# Substitutions in a minibinder against a response regulator receiver domain

The binder covered a patch of helical methionine, isoleucine and leucine side chains, bordered by acidic residues and by loops carrying a lysine and a proline. This surface belongs to a response regulator receiver domain protein from Microvirga lotononidis. The binder, an 89-residue helical miniprotein, met it mainly through its second helix.

Target sequence: MGSSLPCNVLIVEDEVMISMLIHDMLHEQGCGIVGPVTSLDQALLLATQSAIDVALLDINVGGSSIYPVADMLRSRNIPFVFYSGHDSNILPSRFQDTLMLRKPFSRQDLVAKLDEALGVER

Starting binder sequence: SKKELSKELKKLKKKSRKAIKKYEKKVKELKKKKAPKKEIKKAEKILMNAQVAYLYADLLQDRLPRRPYAELKKAYGLVANFFEKTVAQ

Backbone model:
Amino acid sequence: MGSSLPCNVLIVEDEVMISMLIHDMLHEQGCGIVGPVTSLDQALLLATQSAIDVALLDINVGGSSIYPVADMLRSRNIPFVFYSGHDSNILPSRFQDTLMLRKPFSRQDLVAKLDEALGVER
Amino acid sequence: SKKELSKELKKLKKKSRKAIKKYEKKVKELKKKKAPKKEIKKAEKILMNAQVAYLYADLLQDRLPRRPYAELKKAYGLVANFFEKTVAQ
Repeated sequence: MGSSLPCNVLIVEDEVMISMLIHDMLHEQGCGIVGPVTSLDQALLLATQSAIDVALLDINVGGSSIYPVADMLRSRNIPFVFYSGHDSNILPSRFQDTLMLRKPFSRQDLVAKLDEALGVER
Repeated sequence: SKKELSKELKKLKKKSRKAIKKYEKKVKELKKKKAPKKEIKKAEKILMNAQVAYLYADLLQDRLPRRPYAELKKAYGLVANFFEKTVAQ
């Protein structure tokens, strides 16, 4: 149970099994889930309008750049973590210090990274 | 029964761990010899799918005492099928 109750997490992930895994891990932690969404347009809509405490953003989603969503969240002072299977070494300079969670991750890694984002960005 | 499901989850975790080790080695070898990018990405995808299957099976095993059998059995079926289609071939 995190210190921010309730904790609403935006999930942007286009792989169904991975999004289901993340959802179930976070549900076990008592978090509310915003999404999960699989498209840039839907992610941006939620990032603009929804009550979000922290976001987990897959940067390898369908070749689409997730960075407009990250920019929107930053403008709203909502912390986020990039979730990447590989390619952390080519990020725009404005995101070089952004927290990263490598695919794959344990429940403990996921929770720890989100807690880090909430503590740092809060 | 939940006992039978627990055994199946342990089997799936073991199969997934074996696949993880196999494909970690394969990815390393392919990168070392500078294989075509498509070949490396294919191996990386299989590795990722094996890792997801392992983590999900582990989550379901943790849930066994607290969740209804039917719910766990359905999720197990989805993860097992995912593993067979994307990893075991």

All structures were predicted, and each outcome reflects a computed assessment of the modelled interface, not a measurement. Every trial made substitutions in the baseline, the best binder up to that point, and was compared with it.

## Trial 1

R66I + A75K was predicted to boost binding and became the baseline. Isoleucine at binder loop position 66 gave up a salt bridge to target E28, while lysine in helix 3 formed one with target D24, where alanine had made no lasting contact. Binder L59 also gained packing against target M25. The new charge pair plausibly outweighed the lost one, although the substitutions were not tested separately.

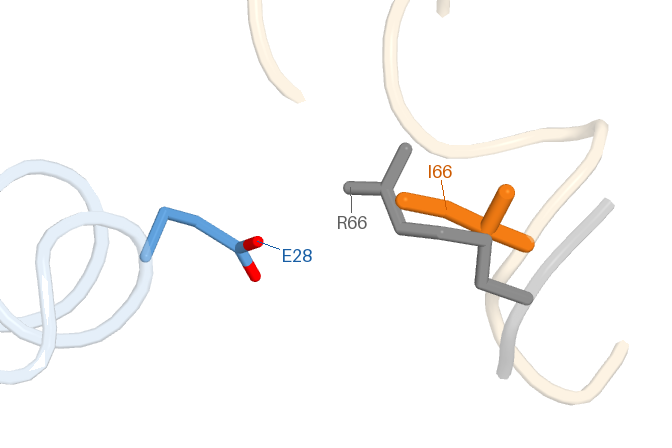
R66I near target E28, with the old side chain in gray, the new one in orange and the target residue in blue. Throughout, dashed lines are the polar contacts of just the one model drawn; the description keeps to bonds found in a majority of the models.

## Trial 2

L59F + V79S scored far below the baseline. Binder L59, in helix 2, had rested against target D24 and M25, and V79, in helix 3, had grazed target M17. The variant could not be placed reliably on the target, leaving no new contacts to inspect. Crowding by phenylalanine or a loss of hydrophobic support with serine could have been responsible.

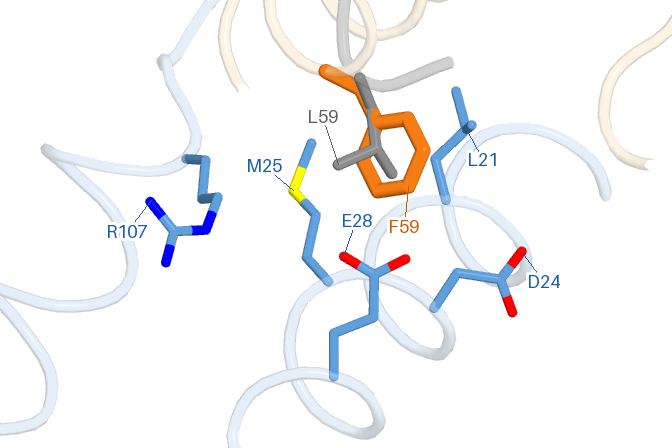
L59F with target L21, D24, M25, E28 and R107.

## Trial 3

E44L + Y56R was expected to reduce affinity sharply. In binder helix 2, E44 had lain against target H86, while Y56 had covered target M17, M20, L21 and D24 and hydrogen-bonded to that aspartate. No dependable binding mode emerged afterward. Arginine probably made a poor replacement for an aromatic ring on this largely nonpolar surface, though E44L may have contributed.

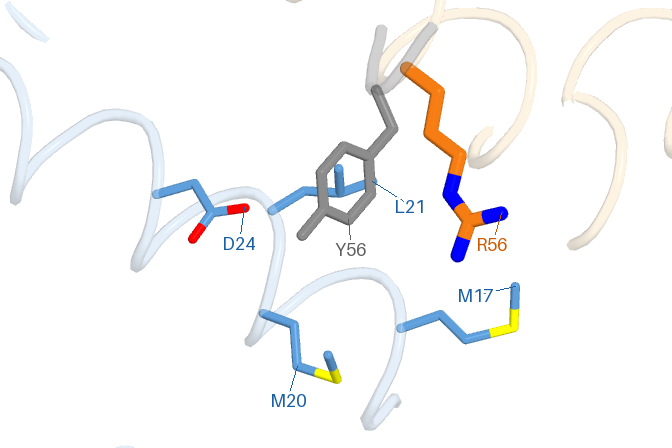
Y56R beside target M17, M20, L21 and D24.

## Trial 4

V52I + L59P was computed to be highly unfavorable. Binder V52 had nestled against target M17 and I18, and L59 against target D24 and M25, but the new complex was too uncertain to interpret. Proline lacks the backbone hydrogen-bond donor that a helix needs, so distortion of helix 2 was a likely cause. The effect of isoleucine alone remained unknown.

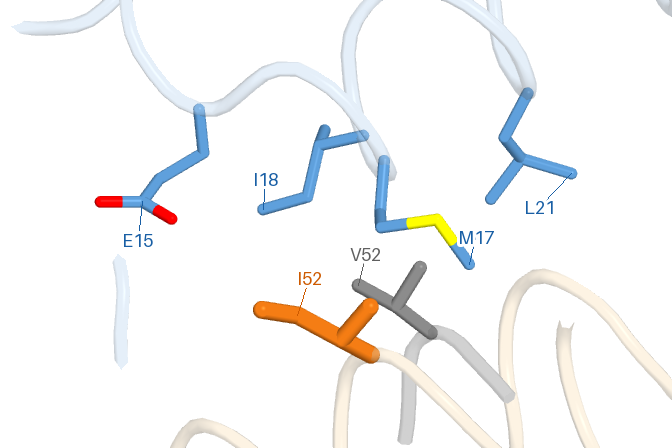
V52I among target E15, M17, I18 and L21.

## Trial 5

A large drop in binding was predicted for V52Y + L59H. Tyrosine kept valine's contacts with target M17 and I18 and extended to K103 and P104. Histidine retained target D24 but lost M25, and binder Y56 stopped packing against D24. Despite its wider reach, the bulky ring at 52 may have disturbed the seating of helix 2, with histidine possibly adding to the cost.

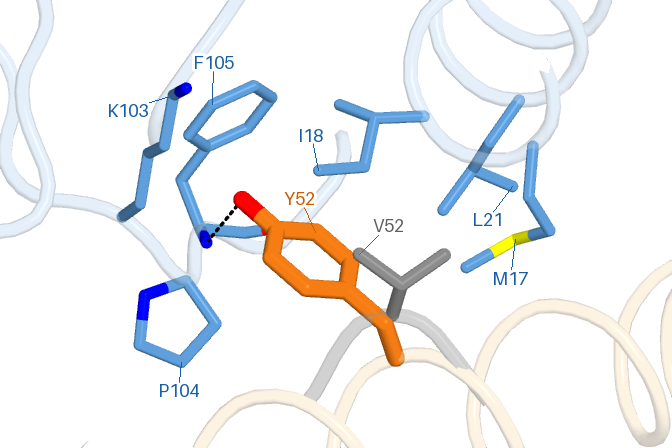
V52Y with target M17, I18, L21, K103, P104 and F105.

## Trial 6

L59Q was predicted to be neutral and was not carried forward. Where leucine had packed against target D24 and M25, glutamine only brushed these residues and the nearby L21, E28 and R107. A flexible, uncharged amide apparently suited this mix of nonpolar and charged neighbors about as well, suggesting that leucine's closer packing was dispensable.

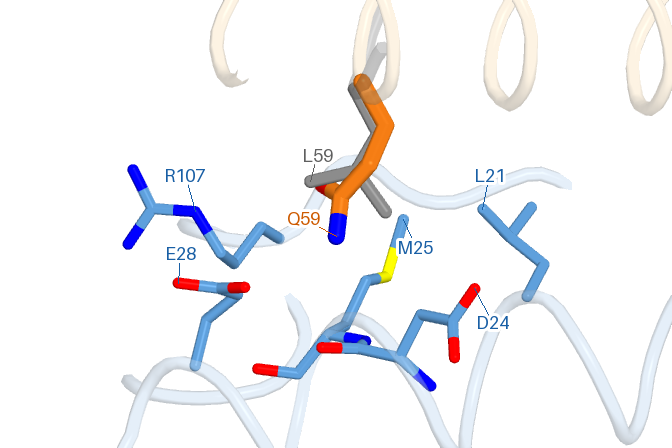
L59Q amid target L21, D24, M25, E28 and R107.

## Trial 7

F82V was predicted to diminish binding. Valine in binder helix 3 still touched target M17, as phenylalanine had, and binder V79 now joined it. However, binder Y56 lost its packing against target D24, and binder L59 lost target M25. The larger ring may have held the binder at an angle that let helix 2 sit properly.

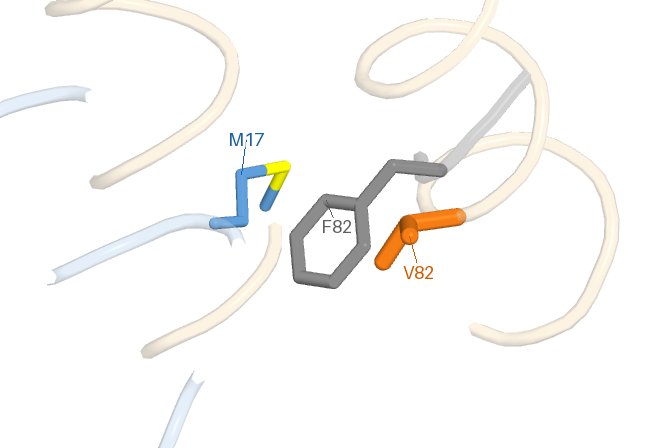
F82V next to target M17.

## Trial 8

M48F + Y56A scored below the baseline. Phenylalanine in helix 2 kept methionine's contacts with target I18 and G85 but lost K103. Alanine reached only target M17, giving up tyrosine's broad coverage and hydrogen bond. Binder K75 and F82 gained contacts with target M20 and E15, respectively, while binder K45 lost its salt bridge to E15 and binder L59 left target M25. Removing the tyrosine seemed the likelier cause, but was not isolated.

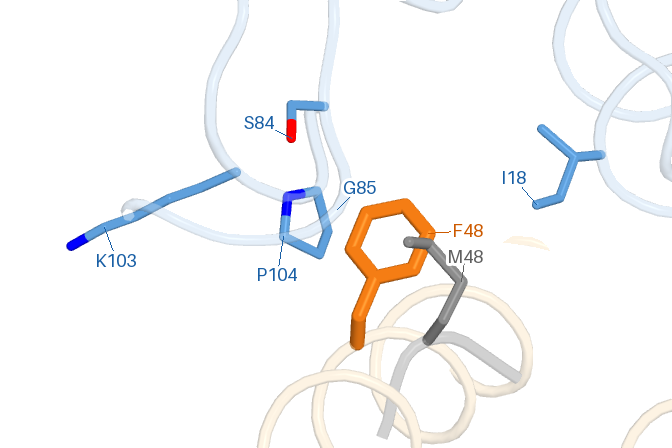
M48F near target I18, S84, G85, K103 and P104.

## Trial 9

L59H + L78G was predicted to be deleterious. Histidine lay against target L21 and M25 instead of leucine's D24 and M25, and binder Y56 also lost packing with D24. Binder L78 had skimmed target M17 and M20, whereas glycine skimmed only M17. Glycine may also have loosened helix 3, so the decline could not be assigned to histidine alone.

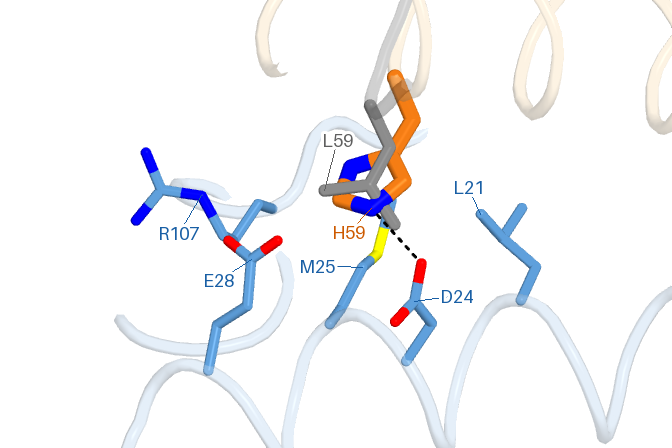
L59H alongside target L21, D24, M25, E28 and R107.

## Trial 10

Affinity was expected to fall steeply with M48D + L78N. Methionine had packed against target I18, G85 and K103. Aspartate kept I18 and formed a salt bridge with K103, but sat close to the negative charge of target E15. Asparagine lost leucine's faint contacts at 78.

The binder shifted, bringing its own R17 and I20 onto the target loop around P104, while binder Y56 lost target M20 and D24, hydrogen bond included. Charge repulsion and the loss of two hydrophobic side chains were plausible causes.

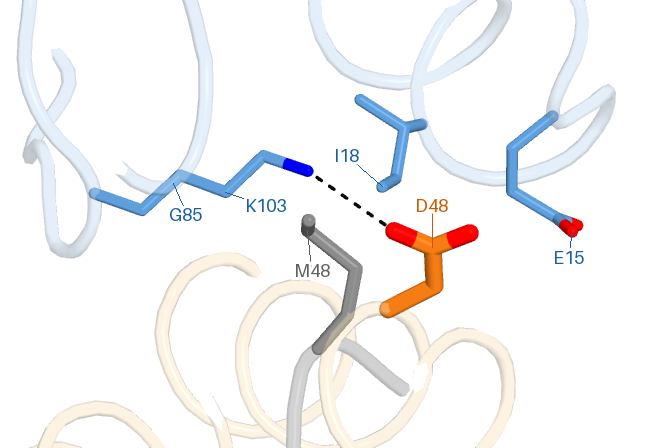
M48D with target E15, I18, G85 and K103.

## Trial 11

K75Y was computed to be strongly unfavorable. The binder lysine had formed a salt bridge with target D24, and with tyrosine there the prediction gave no trustworthy arrangement of the two proteins. This single substitution pointed to the value of a positive charge facing D24, although the ring's bulk could also have interfered.

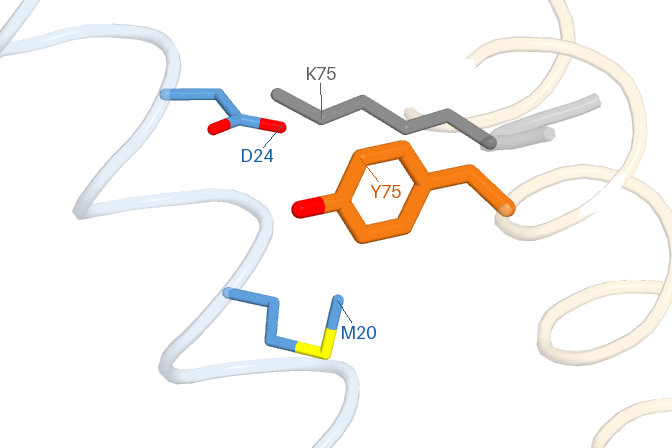
K75Y beside target M20 and D24.

## Trial 12

Q51E + I66R was expected to enhance affinity, and both substitutions entered the baseline. Glutamine in helix 2 had packed against target K103 and P104, whereas glutamate hydrogen-bonded to target H86. The restored arginine at 66, like isoleucine, had no persistent partner in this model. Binder Y56 gained a hydrogen bond to the backbone of target M20, and binder L59 lost target M25. Longer-range charge attraction may have helped, but the contacts did not establish which substitution mattered.

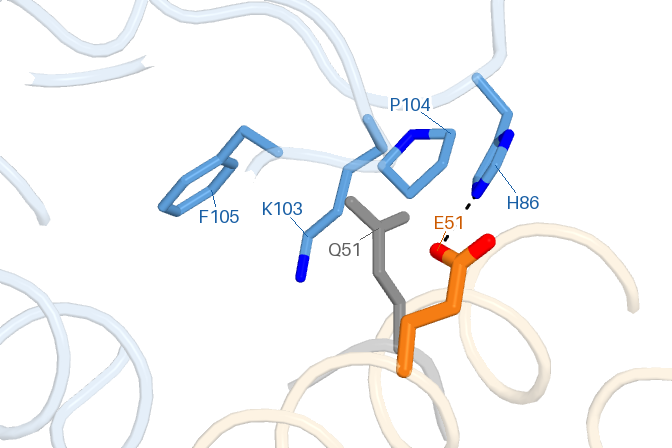
Q51E near target H86, K103, P104 and F105.

## Trial 13

R63M scored above the baseline and was carried forward. Arginine, late in helix 2, had hydrogen-bonded to the backbone of target D24, while methionine packed against target E28. Binder R67 now formed a salt bridge with E28 and a hydrogen bond with target H27, and binder L59 regained target M25. Removing one of several clustered arginines may have let the loop settle closer to the target.

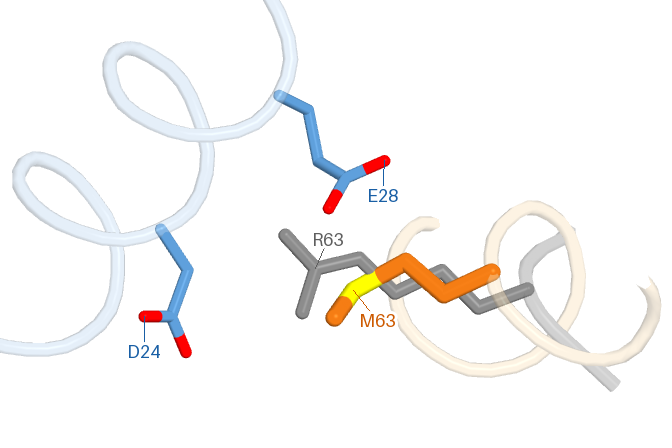
R63M with target D24 and E28.

## Trial 14

R67G + K75A was predicted to diminish binding greatly. Glycine abolished arginine's links to target H27 and E28, and alanine removed the salt bridge to target D24. The binder moved, and its M48 lost contact with target K103. Together the two positive residues appeared to anchor the binder along the acidic edge of the site, though their separate shares were unresolved.

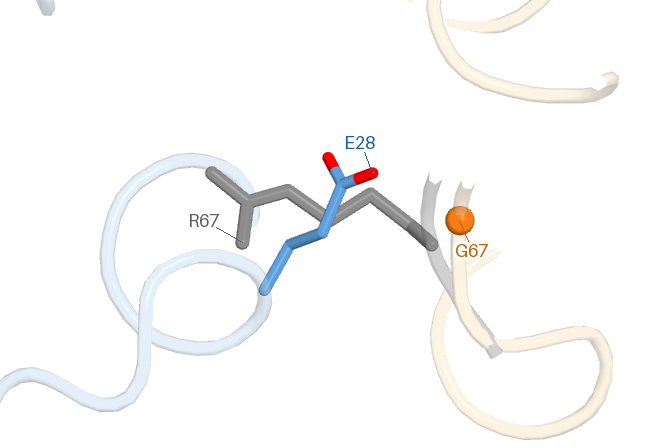
R67G near target E28, with the old binder superimposed on the new pose.

## Trial 15

L59Y was computed to be unfavorable. Leucine had touched target D24, M25 and R107. Tyrosine exchanged R107 for target L21 and hydrogen-bonded to the D24 backbone. Binder L55 and K75 gained packing with target F105 and D24, respectively, but binder Y56 lost its D24 packing and binder R67 its hydrogen bond to target H27. The ring seemed to win contacts at the expense of more useful ones.

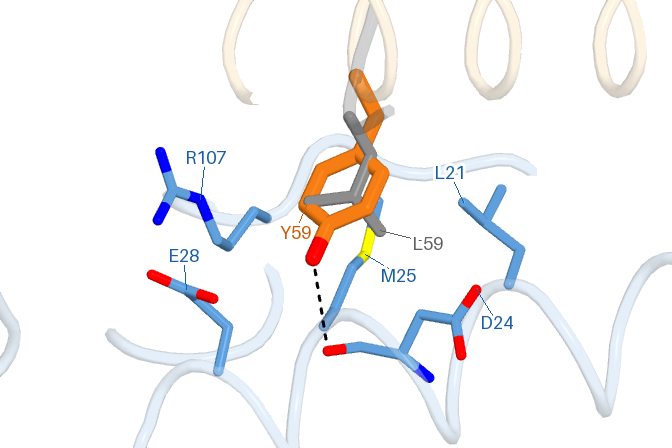
L59Y among target L21, D24, M25, E28 and R107.

## Trial 16

Weaker binding was predicted for E44A + L59N. Binder position 44 had no stable target contact in either this baseline or the variant. Asparagine only grazed target L21, D24, M25 and R107, replacing leucine's firmer hold on the last three. Since glutamine had been tolerated earlier, asparagine's shorter reach or lower helix preference was a likelier explanation than polarity alone, although E44A could not be excluded.

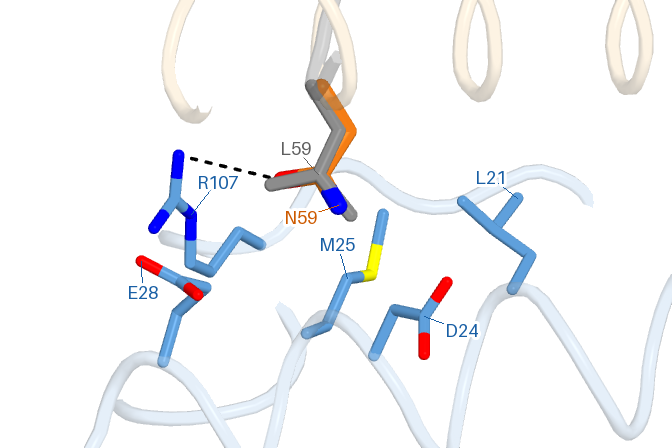
L59N with target L21, D24, M25, E28 and R107.

## Trial 17

M48W + E51T scored below the baseline. Tryptophan contacted target I18 and K103, whereas methionine had covered K103 and P104. Threonine kept glutamate's contact with target P104, but binder L55 lost its own. Poorer coverage of that proline, or removal of a negative charge near target K103, might have accounted for the decline.

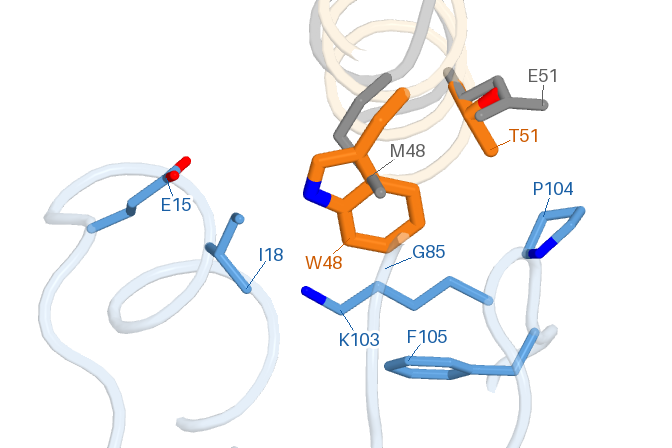
M48W + E51T beside target E15, I18, G85, K103, P104 and F105.

## The final design

The best design came from trial 13 and scored far above the start. It carried Q51E + R63M + A75K, with position 66 returned to its original arginine, and its interface was predicted with confidence.

Final binder sequence: SKKELSKELKKLKKKSRKAIKKYEKKVKELKKKKAPKKEIKKAEKILMNAEVAYLYADLLQDMLPRRPYAELKKKYGLVANFFEKTVAQ

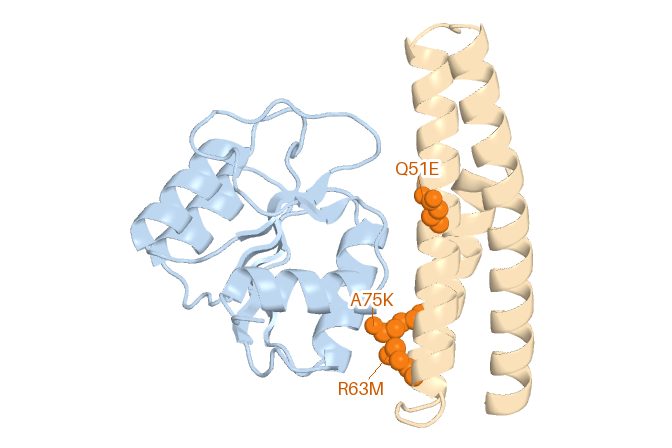
The final complex, with the target in pale blue, the binder in pale orange and side chains that differ from the start as orange spheres.

## What this target wants from a binder

The predictions favored a hydrophobic center, with binder V52, L55, Y56 and F82 covering target M17, I18, M20 and L21. Tyrosine at 56 combined broad packing with a hydrogen bond to target D24, and phenylalanine outperformed valine at 82. Flexible M48 and the neighboring E51 of the binder met the target loop around P104. Every replacement at binder positions 48, 52 and 56 fared worse, though always alongside a second substitution.

Around that center, the models favored complementary charges: binder K75 facing target D24, and binder R67 facing target E28 and H27. In the final model, binder K45, D62 and R66 also paired with target E15, R107 and E28, respectively. Positive charge was not preferred everywhere, since methionine scored above arginine at binder position 63. At 59, a medium-sized leucine or glutamine served best.

The predictions argued against aromatic rings or proline at 59, shrinking the central aromatics, placing an acid beside target E15, and stripping the positive charges from 67 and 75. Additional contacts did not reliably improve predicted binding when they came with a loss of existing ones.